The target is a conserved Vibrio protein containing a double-stranded beta-helix domain, and the sequence shown may be just one domain of it. The binder is a 115-residue nanobody.

Target sequence: MKKMITPCITSLIISSGVYAASSKDLVKSTQSWNGTELPSINLQHPQVTIKEITIAPGERLPVHLHPVINAGILLEGKLRVYSEDRQKVLQLEAGTEHNNLIEMVNQYHYGVNNGSQPAKIVVFYISEKDGTVTKLKH

Starting nanobody: QVQLQESGGGLVQAGGSLRLSCAVSGIILRNFAIYWYRQAPGKQRELVAIIYSNGITKYADSAKGRFTISRDNTKNTVYLQMDNLKPEDTAVYYCNAQFIDLDYWGQGTQVTVSS

Both chains are numbered sequentially, without an antibody numbering scheme. The site consists mostly of two loop regions of the target, A56 to H66 and G131 to H138, together with strand residues K51, I53, T54 and Y125. The nanobody meets it with its three binding loops, CDR1, CDR2 and CDR3.

All structures here are computed rather than measured, so every effect on binding is a prediction. Each round mutates the template, meaning the best design so far, and is judged against it.

## Round 1: N31M, N54I and D101W

In the starting nanobody, N31 in CDR1 rests against target P62, and N54 in CDR2 hydrogen-bonds to the backbone of target P57. D101 in CDR3 lies against target V133 and hydrogen-bonds to the backbone of V133 and T134, as well as to the T134 side chain.

The combination is strongly disfavored by the calculation, and no reliable binding pose emerges. Three polar side chains have become largely hydrophobic, so lost hydrogen bonds are a plausible cause, but the blame cannot be assigned to one mutation.

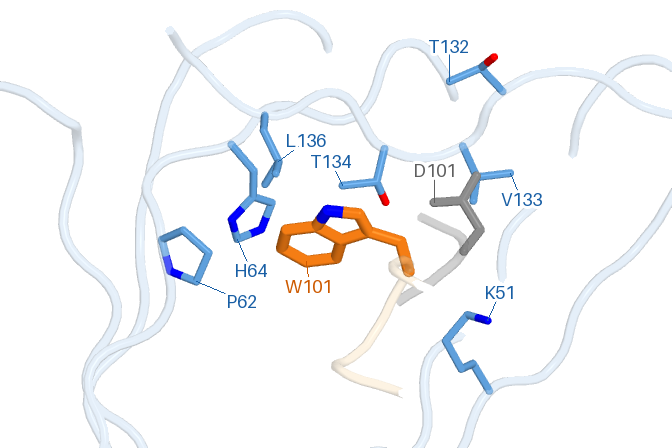
D101W near target V133 and T134, with the old side chain in gray, the new one in orange and target residues in blue. Here and below, any dashes link polar atoms that lie close in one sampled model; the text counts only contacts that most of the models share.

## Round 2: D101Y

Binder D101, with its hydrogen bonds to target V133 and T134, now changes alone to tyrosine.

This is predicted to be very damaging, leaving the nanobody without a dependable position on the target. Aspartate holds a compact polar group close to the main chain. Tyrosine's hydroxyl sits beyond a large ring and probably cannot reach the same partners.

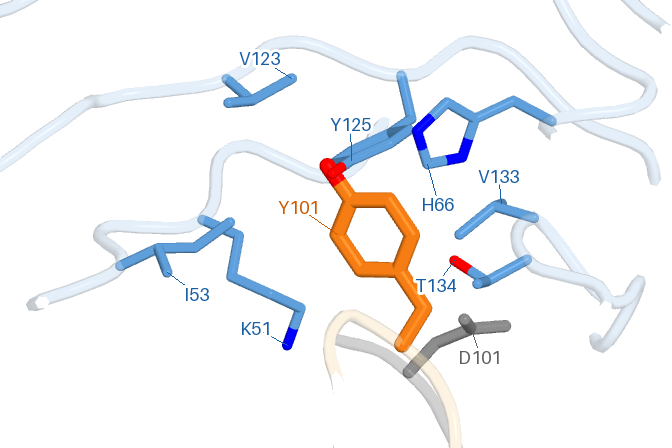
D101Y, overlaid on the earlier design's pose, near target K51, Y125, V133 and T134.

## Round 3: I100P

The neighboring CDR3 residue, I100, lies against target strand residues K51, I53 and Y125. Here it becomes proline.

The mutation is predicted to destabilize the complex severely, and no convincing pose remains. Proline has less reach than isoleucine and restricts the backbone, so it may both give up the strand contacts and distort the loop.

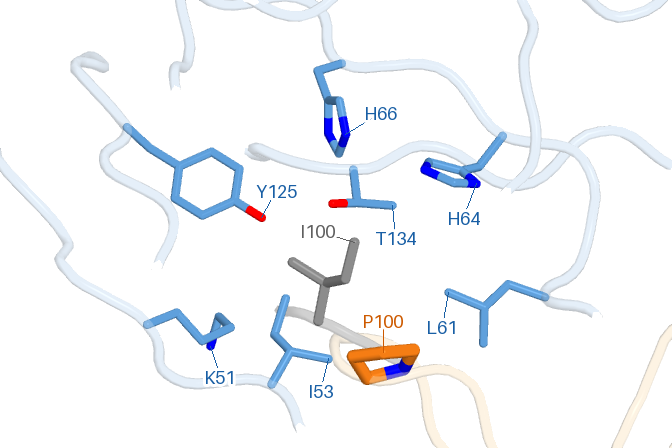
I100P among target K51, I53, H64 and Y125.

## Round 4: N31G, S53T and D101S

Binder N31 loses the side chain that touches target P62. S53 in CDR2, which touches and hydrogen-bonds to target E59, gains a methyl group. D101, beside target V133 and T134, shrinks to serine.

Together these are predicted to be very harmful, and the model cannot place the nanobody with confidence. Serine may be too short to reproduce the aspartate's bonds, and glycine may loosen CDR1, but this round cannot separate the effects.

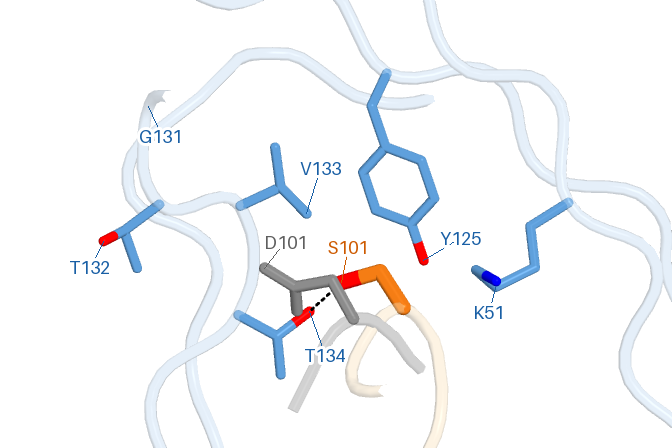
D101S beside target T132, V133 and T134.

## Round 5: D101L

Leucine replaces binder D101, offering a similar branched shape to target V133 and T134 with no polar group.

The calculation disfavors it heavily, again without a trustworthy pose. Since both leucine and tyrosine fare poorly as single mutations, the position appears to need the aspartate's hydrogen bonding and fit more than added hydrophobic surface.

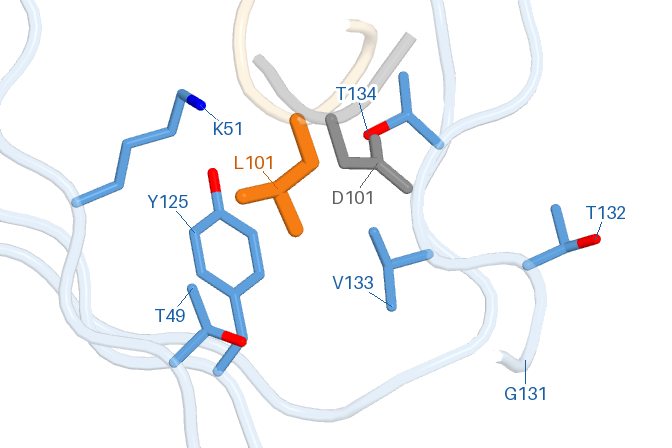
D101L near target K51, V133 and T134.

## Round 6: S53T

Binder S53, the CDR2 partner of target E59, becomes threonine with no accompanying mutation.

The modelled interface improves, and this design becomes the template. T53 keeps the hydrogen bond to E59 and adds a backbone hydrogen bond to it. Binder I56 gains contact with target A56 and P57, and binder I100 with target H64, while binder F32 loses target P62 and binder L102 loses target T134.

Threonine retains the hydroxyl, and its branching may steady CDR2. The result also suggests that the trouble in round 4 comes from N31G, D101S or both.

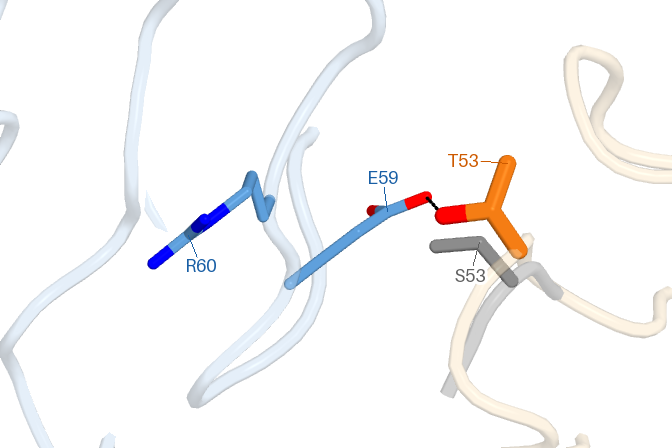
S53T next to target E59 and R60.

## Round 7: L102Y

In the new template, CDR3 residue L102 rests on target L136. The mutation puts an aromatic ring there.

Tyrosine is predicted to be highly damaging, and no credible pose is found. Two leucines make a compact hydrophobic contact, and a longer, rigid side chain may not fit between CDR3 and this target loop.

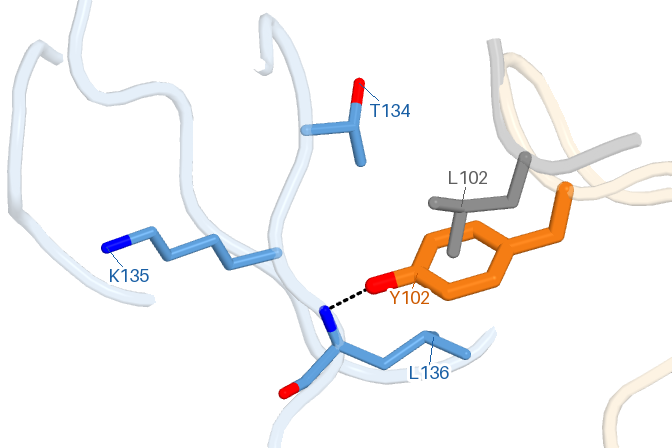
L102Y beside target T134, K135 and L136.

## Round 8: F32Y

F32 in CDR1 also leans on target L136. The mutation adds a hydroxyl to its ring.

The change is predicted to stabilize the complex and is carried forward. Y32 still touches L136, and binder L102 regains contact with target T134. No hydrogen bond from the new hydroxyl to the target appears, so the contacts explain little; a small adjustment of the neighboring loops is one possibility.

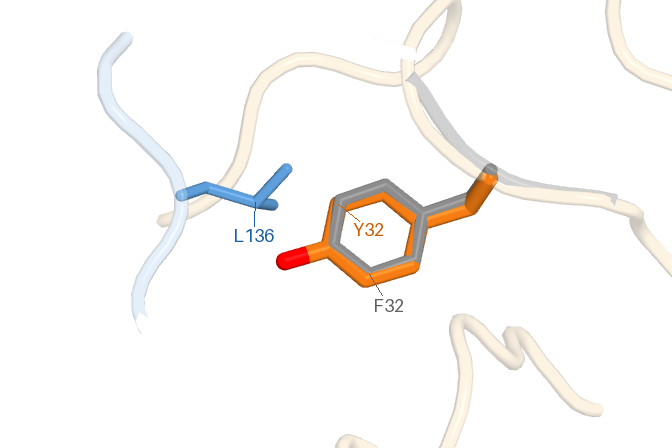
F32Y against target L136.

## Round 9: Y32D, I56T and D101N

Binder Y32, on target L136, becomes aspartate. Binder I56, which touches target A56 and P57, becomes threonine. D101, bonded to target V133 and T134, becomes its neutral counterpart, asparagine.

The set is predicted to be severely harmful, with no reliable pose. A charge in place of a ring is probably a poor match for a leucine, and asparagine swaps a hydrogen-bond acceptor for a donor. With three simultaneous changes, whether D101N alone would be tolerated remains open.

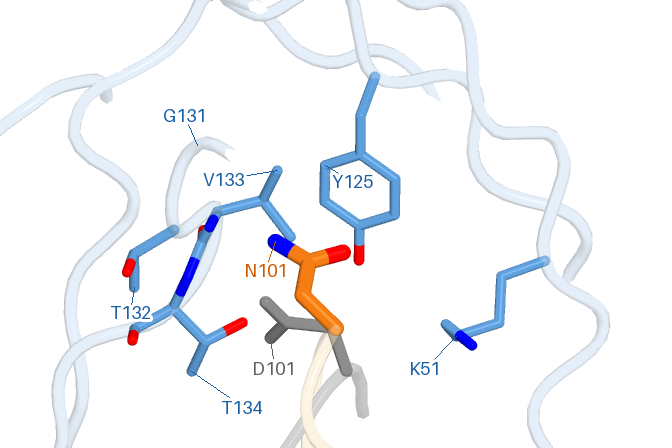
D101N, overlaid on the earlier design's pose, near target T132, V133 and T134.

## Round 10: Y52T

Y52 in CDR2 lies across target A56 and E59. Threonine offers a much shorter side chain.

The modelled interface deteriorates, so the template stands. T52 touches E59 but no longer A56. Binder N54 shifts its hydrogen bond from the backbone of target P57 to that of G58, binder I56 loses P57, and binder N31 loses a bond to the backbone of target H138. The ring probably helps hold CDR2 in register with the target loop.

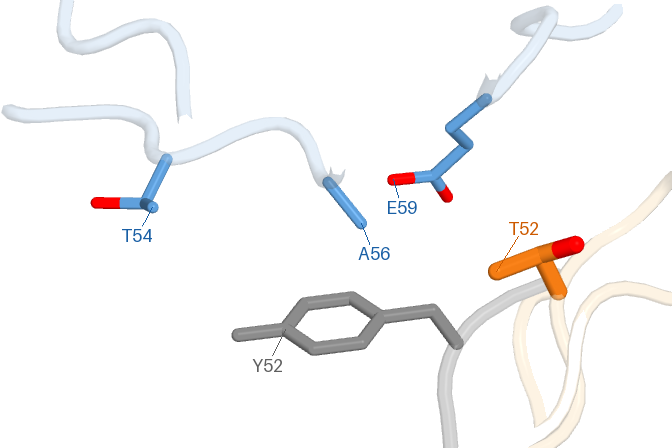
Y52T near target T54, A56 and E59.

## Round 11: Y52L

The same binder tyrosine, over target A56 and E59, now becomes leucine.

This mutation is predicted to destabilize the complex greatly. L52 only grazes A56 and E59. Binder T53 gains a hydrogen bond to the backbone of target R60 but loses its backbone bond to E59, while binder N54 loses its bond to target P57 and binder I56 loses target A56. Hydrophobicity alone seems insufficient: neither leucine nor threonine supplies the ring's broad, flat surface.

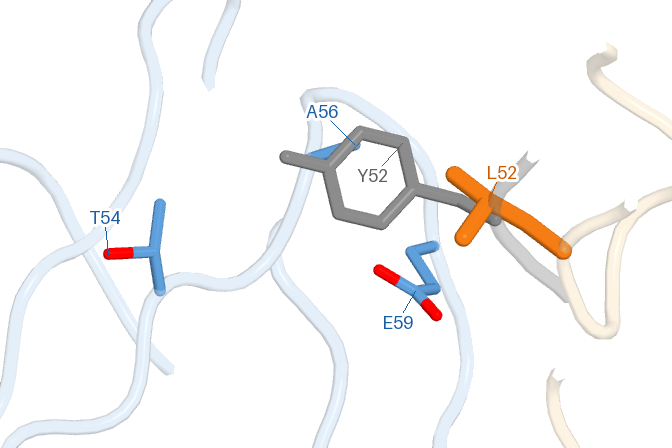
Y52L with target T54, A56 and E59.

## Round 12: I28T, I56V and D103S

Binder I28 in CDR1 touches target H138, and binder I56 touches target A56 and P57. D103 in CDR3 has no consistent contact with the target. All three become smaller.

The trio is favored by the calculation and forms the new template. V56 keeps only target A56, neither T28 nor S103 holds a steady contact, and binder N31 loses its bond to the backbone of target H138. The contacts do not explain the gain, and no single mutation can be credited. The contacts with H138 do at least appear dispensable.

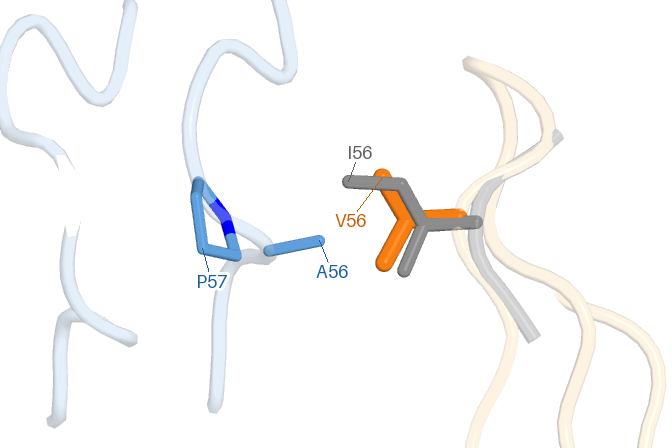
I56V beside target A56 and P57.

## Round 13: N31V, Y52R and L102M

Binder N31 now touches target P62 and L136, Y52 covers target A56 and E59, and L102 rests on target T134 and L136. Each binding loop thus receives one mutation.

The calculation strongly disfavors the result and settles on no clear pose. Arginine might seem a natural partner for E59, but it removes the ring that rounds 10 and 11 suggest is important. The other two mutations may also contribute.

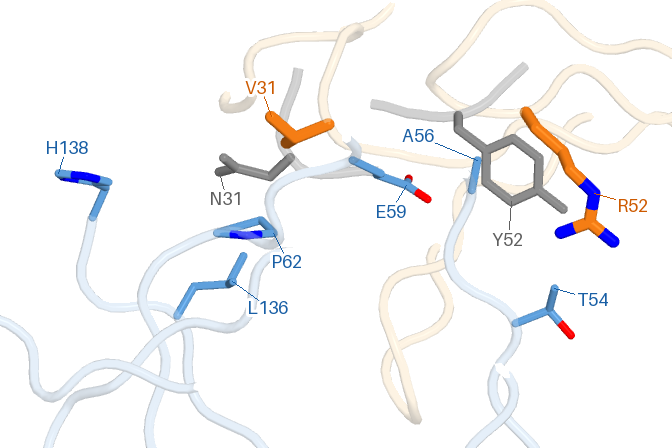
Y52R and N31V, with target A56, E59, P62 and L136.

## Round 14: I100F

Binder I100 now sits against target I53 and H64. Phenylalanine enlarges this hydrophobic side chain.

It is predicted to be very harmful. F100 keeps those contacts and also reaches target L61 and H66, and binder N31 regains its bond to the backbone of target H138. However, binder D101 loses its hydrogen bond to the backbone of target V133. The ring may displace CDR3 enough to disturb its neighbor, so more contact need not mean a better design.

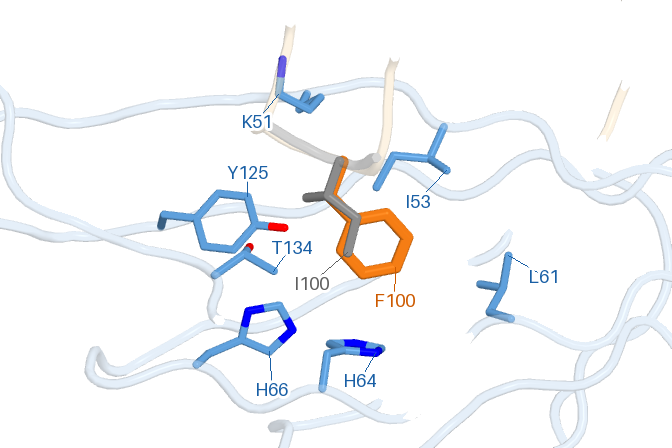
I100F among target I53, L61, H64 and H66.

## Round 15: T53K

Binder T53 hydrogen-bonds to target E59 through both side chain and backbone. Lysine brings a positive charge toward that glutamate.

A large destabilization is predicted, and the pose becomes uncertain. Serine and threonine both offer a hydroxyl at short range, whereas lysine probably overshoots E59. Opposite charges help only when the geometry lets them meet.

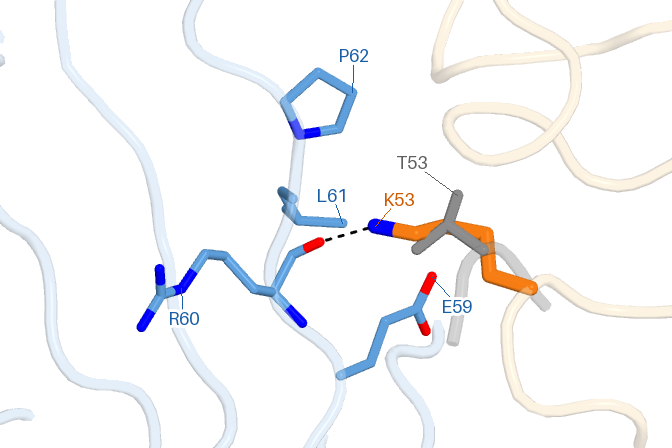
T53K near target E59, R60, L61 and P62.

## Round 16: N31I, Y32F and V56R

Binder N31, on target P62 and L136, becomes isoleucine. Y32, also on L136, reverts to phenylalanine. Binder V56, on target A56, becomes arginine.

The modelled interface deteriorates sharply. I31 keeps P62 but loses L136, F32 stays on L136, and R56 touches target P57 instead of A56. The reversion undoes the mutation favored in round 8, but these modest contact changes do not clearly account for so large a loss.

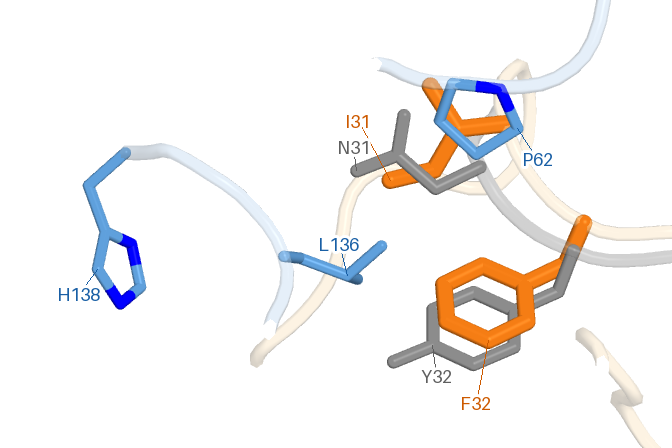
N31I and Y32F near target P62, L136 and H138.

## Round 17: F99L

F99 in CDR3 bridges the two target loop regions, touching L61, P62 and H64 in one and T134 and L136 in the other. Leucine is smaller but still hydrophobic.

The mutation is predicted to be very damaging. L99 retains only P62 and L136. Binder N31 and Y32 both lose target L136, and binder I100 loses target I53. New contacts, from binder T53 to target E59 and binder D101 to target Y125, do not compensate. The ring probably fills the space between the loops and positions its neighbors.

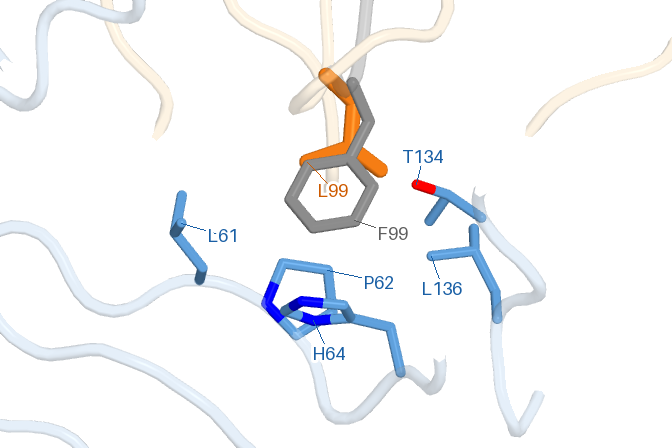
F99L among target L61, P62, H64, T134 and L136.

## The resulting design

The best design comes from round 12 and carries I28T, F32Y, S53T, I56V and D103S. The calculation favors it over the start by a wide margin, although its predicted interface is only moderately confident.

Final nanobody: QVQLQESGGGLVQAGGSLRLSCAVSGITLRNYAIYWYRQAPGKQRELVAIIYTNGVTKYADSAKGRFTISRDNTKNTVYLQMDNLKPEDTAVYYCNAQFIDLSYWGQGTQVTVSS

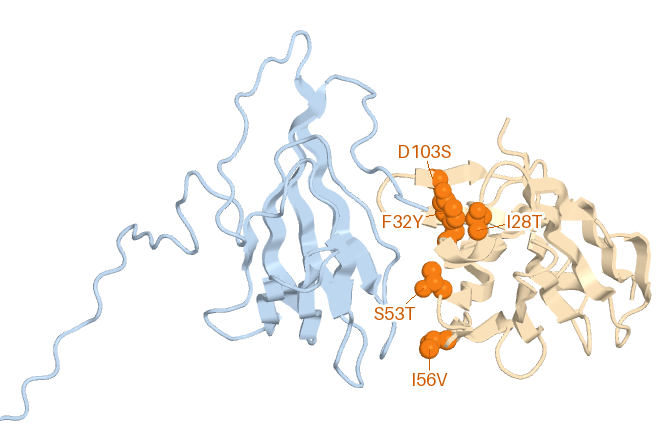
The final complex, with the target in pale blue, the binder in pale orange and side chains that differ from the start as orange spheres.

## What this target wants

The predictions favor a closely fitted CDR3: phenylalanine at binder position 99 to bridge the target loops, isoleucine at 100 against target I53 and H64, aspartate at 101 to hydrogen-bond with target V133 and T134, and leucine at 102 on target T134 and L136.

In CDR2, they favor tyrosine at 52 across target A56 and E59, and a short hydroxyl side chain, preferably threonine, at 53. In CDR1, tyrosine is preferred to phenylalanine at 32, against target L136. The best design also keeps binder N31 on target P62 and L136, and N54 bonded to the backbone of target P57, with V56 on target A56, though none of these positions is tested alone.

The predictions argue against giving up the rings at binder positions 52 and 99, adding rings at 100 to 102, and placing proline at 100, leucine at 101 or lysine at 53. At this site, they favor conservative changes that preserve the existing shape and hydrogen bonds.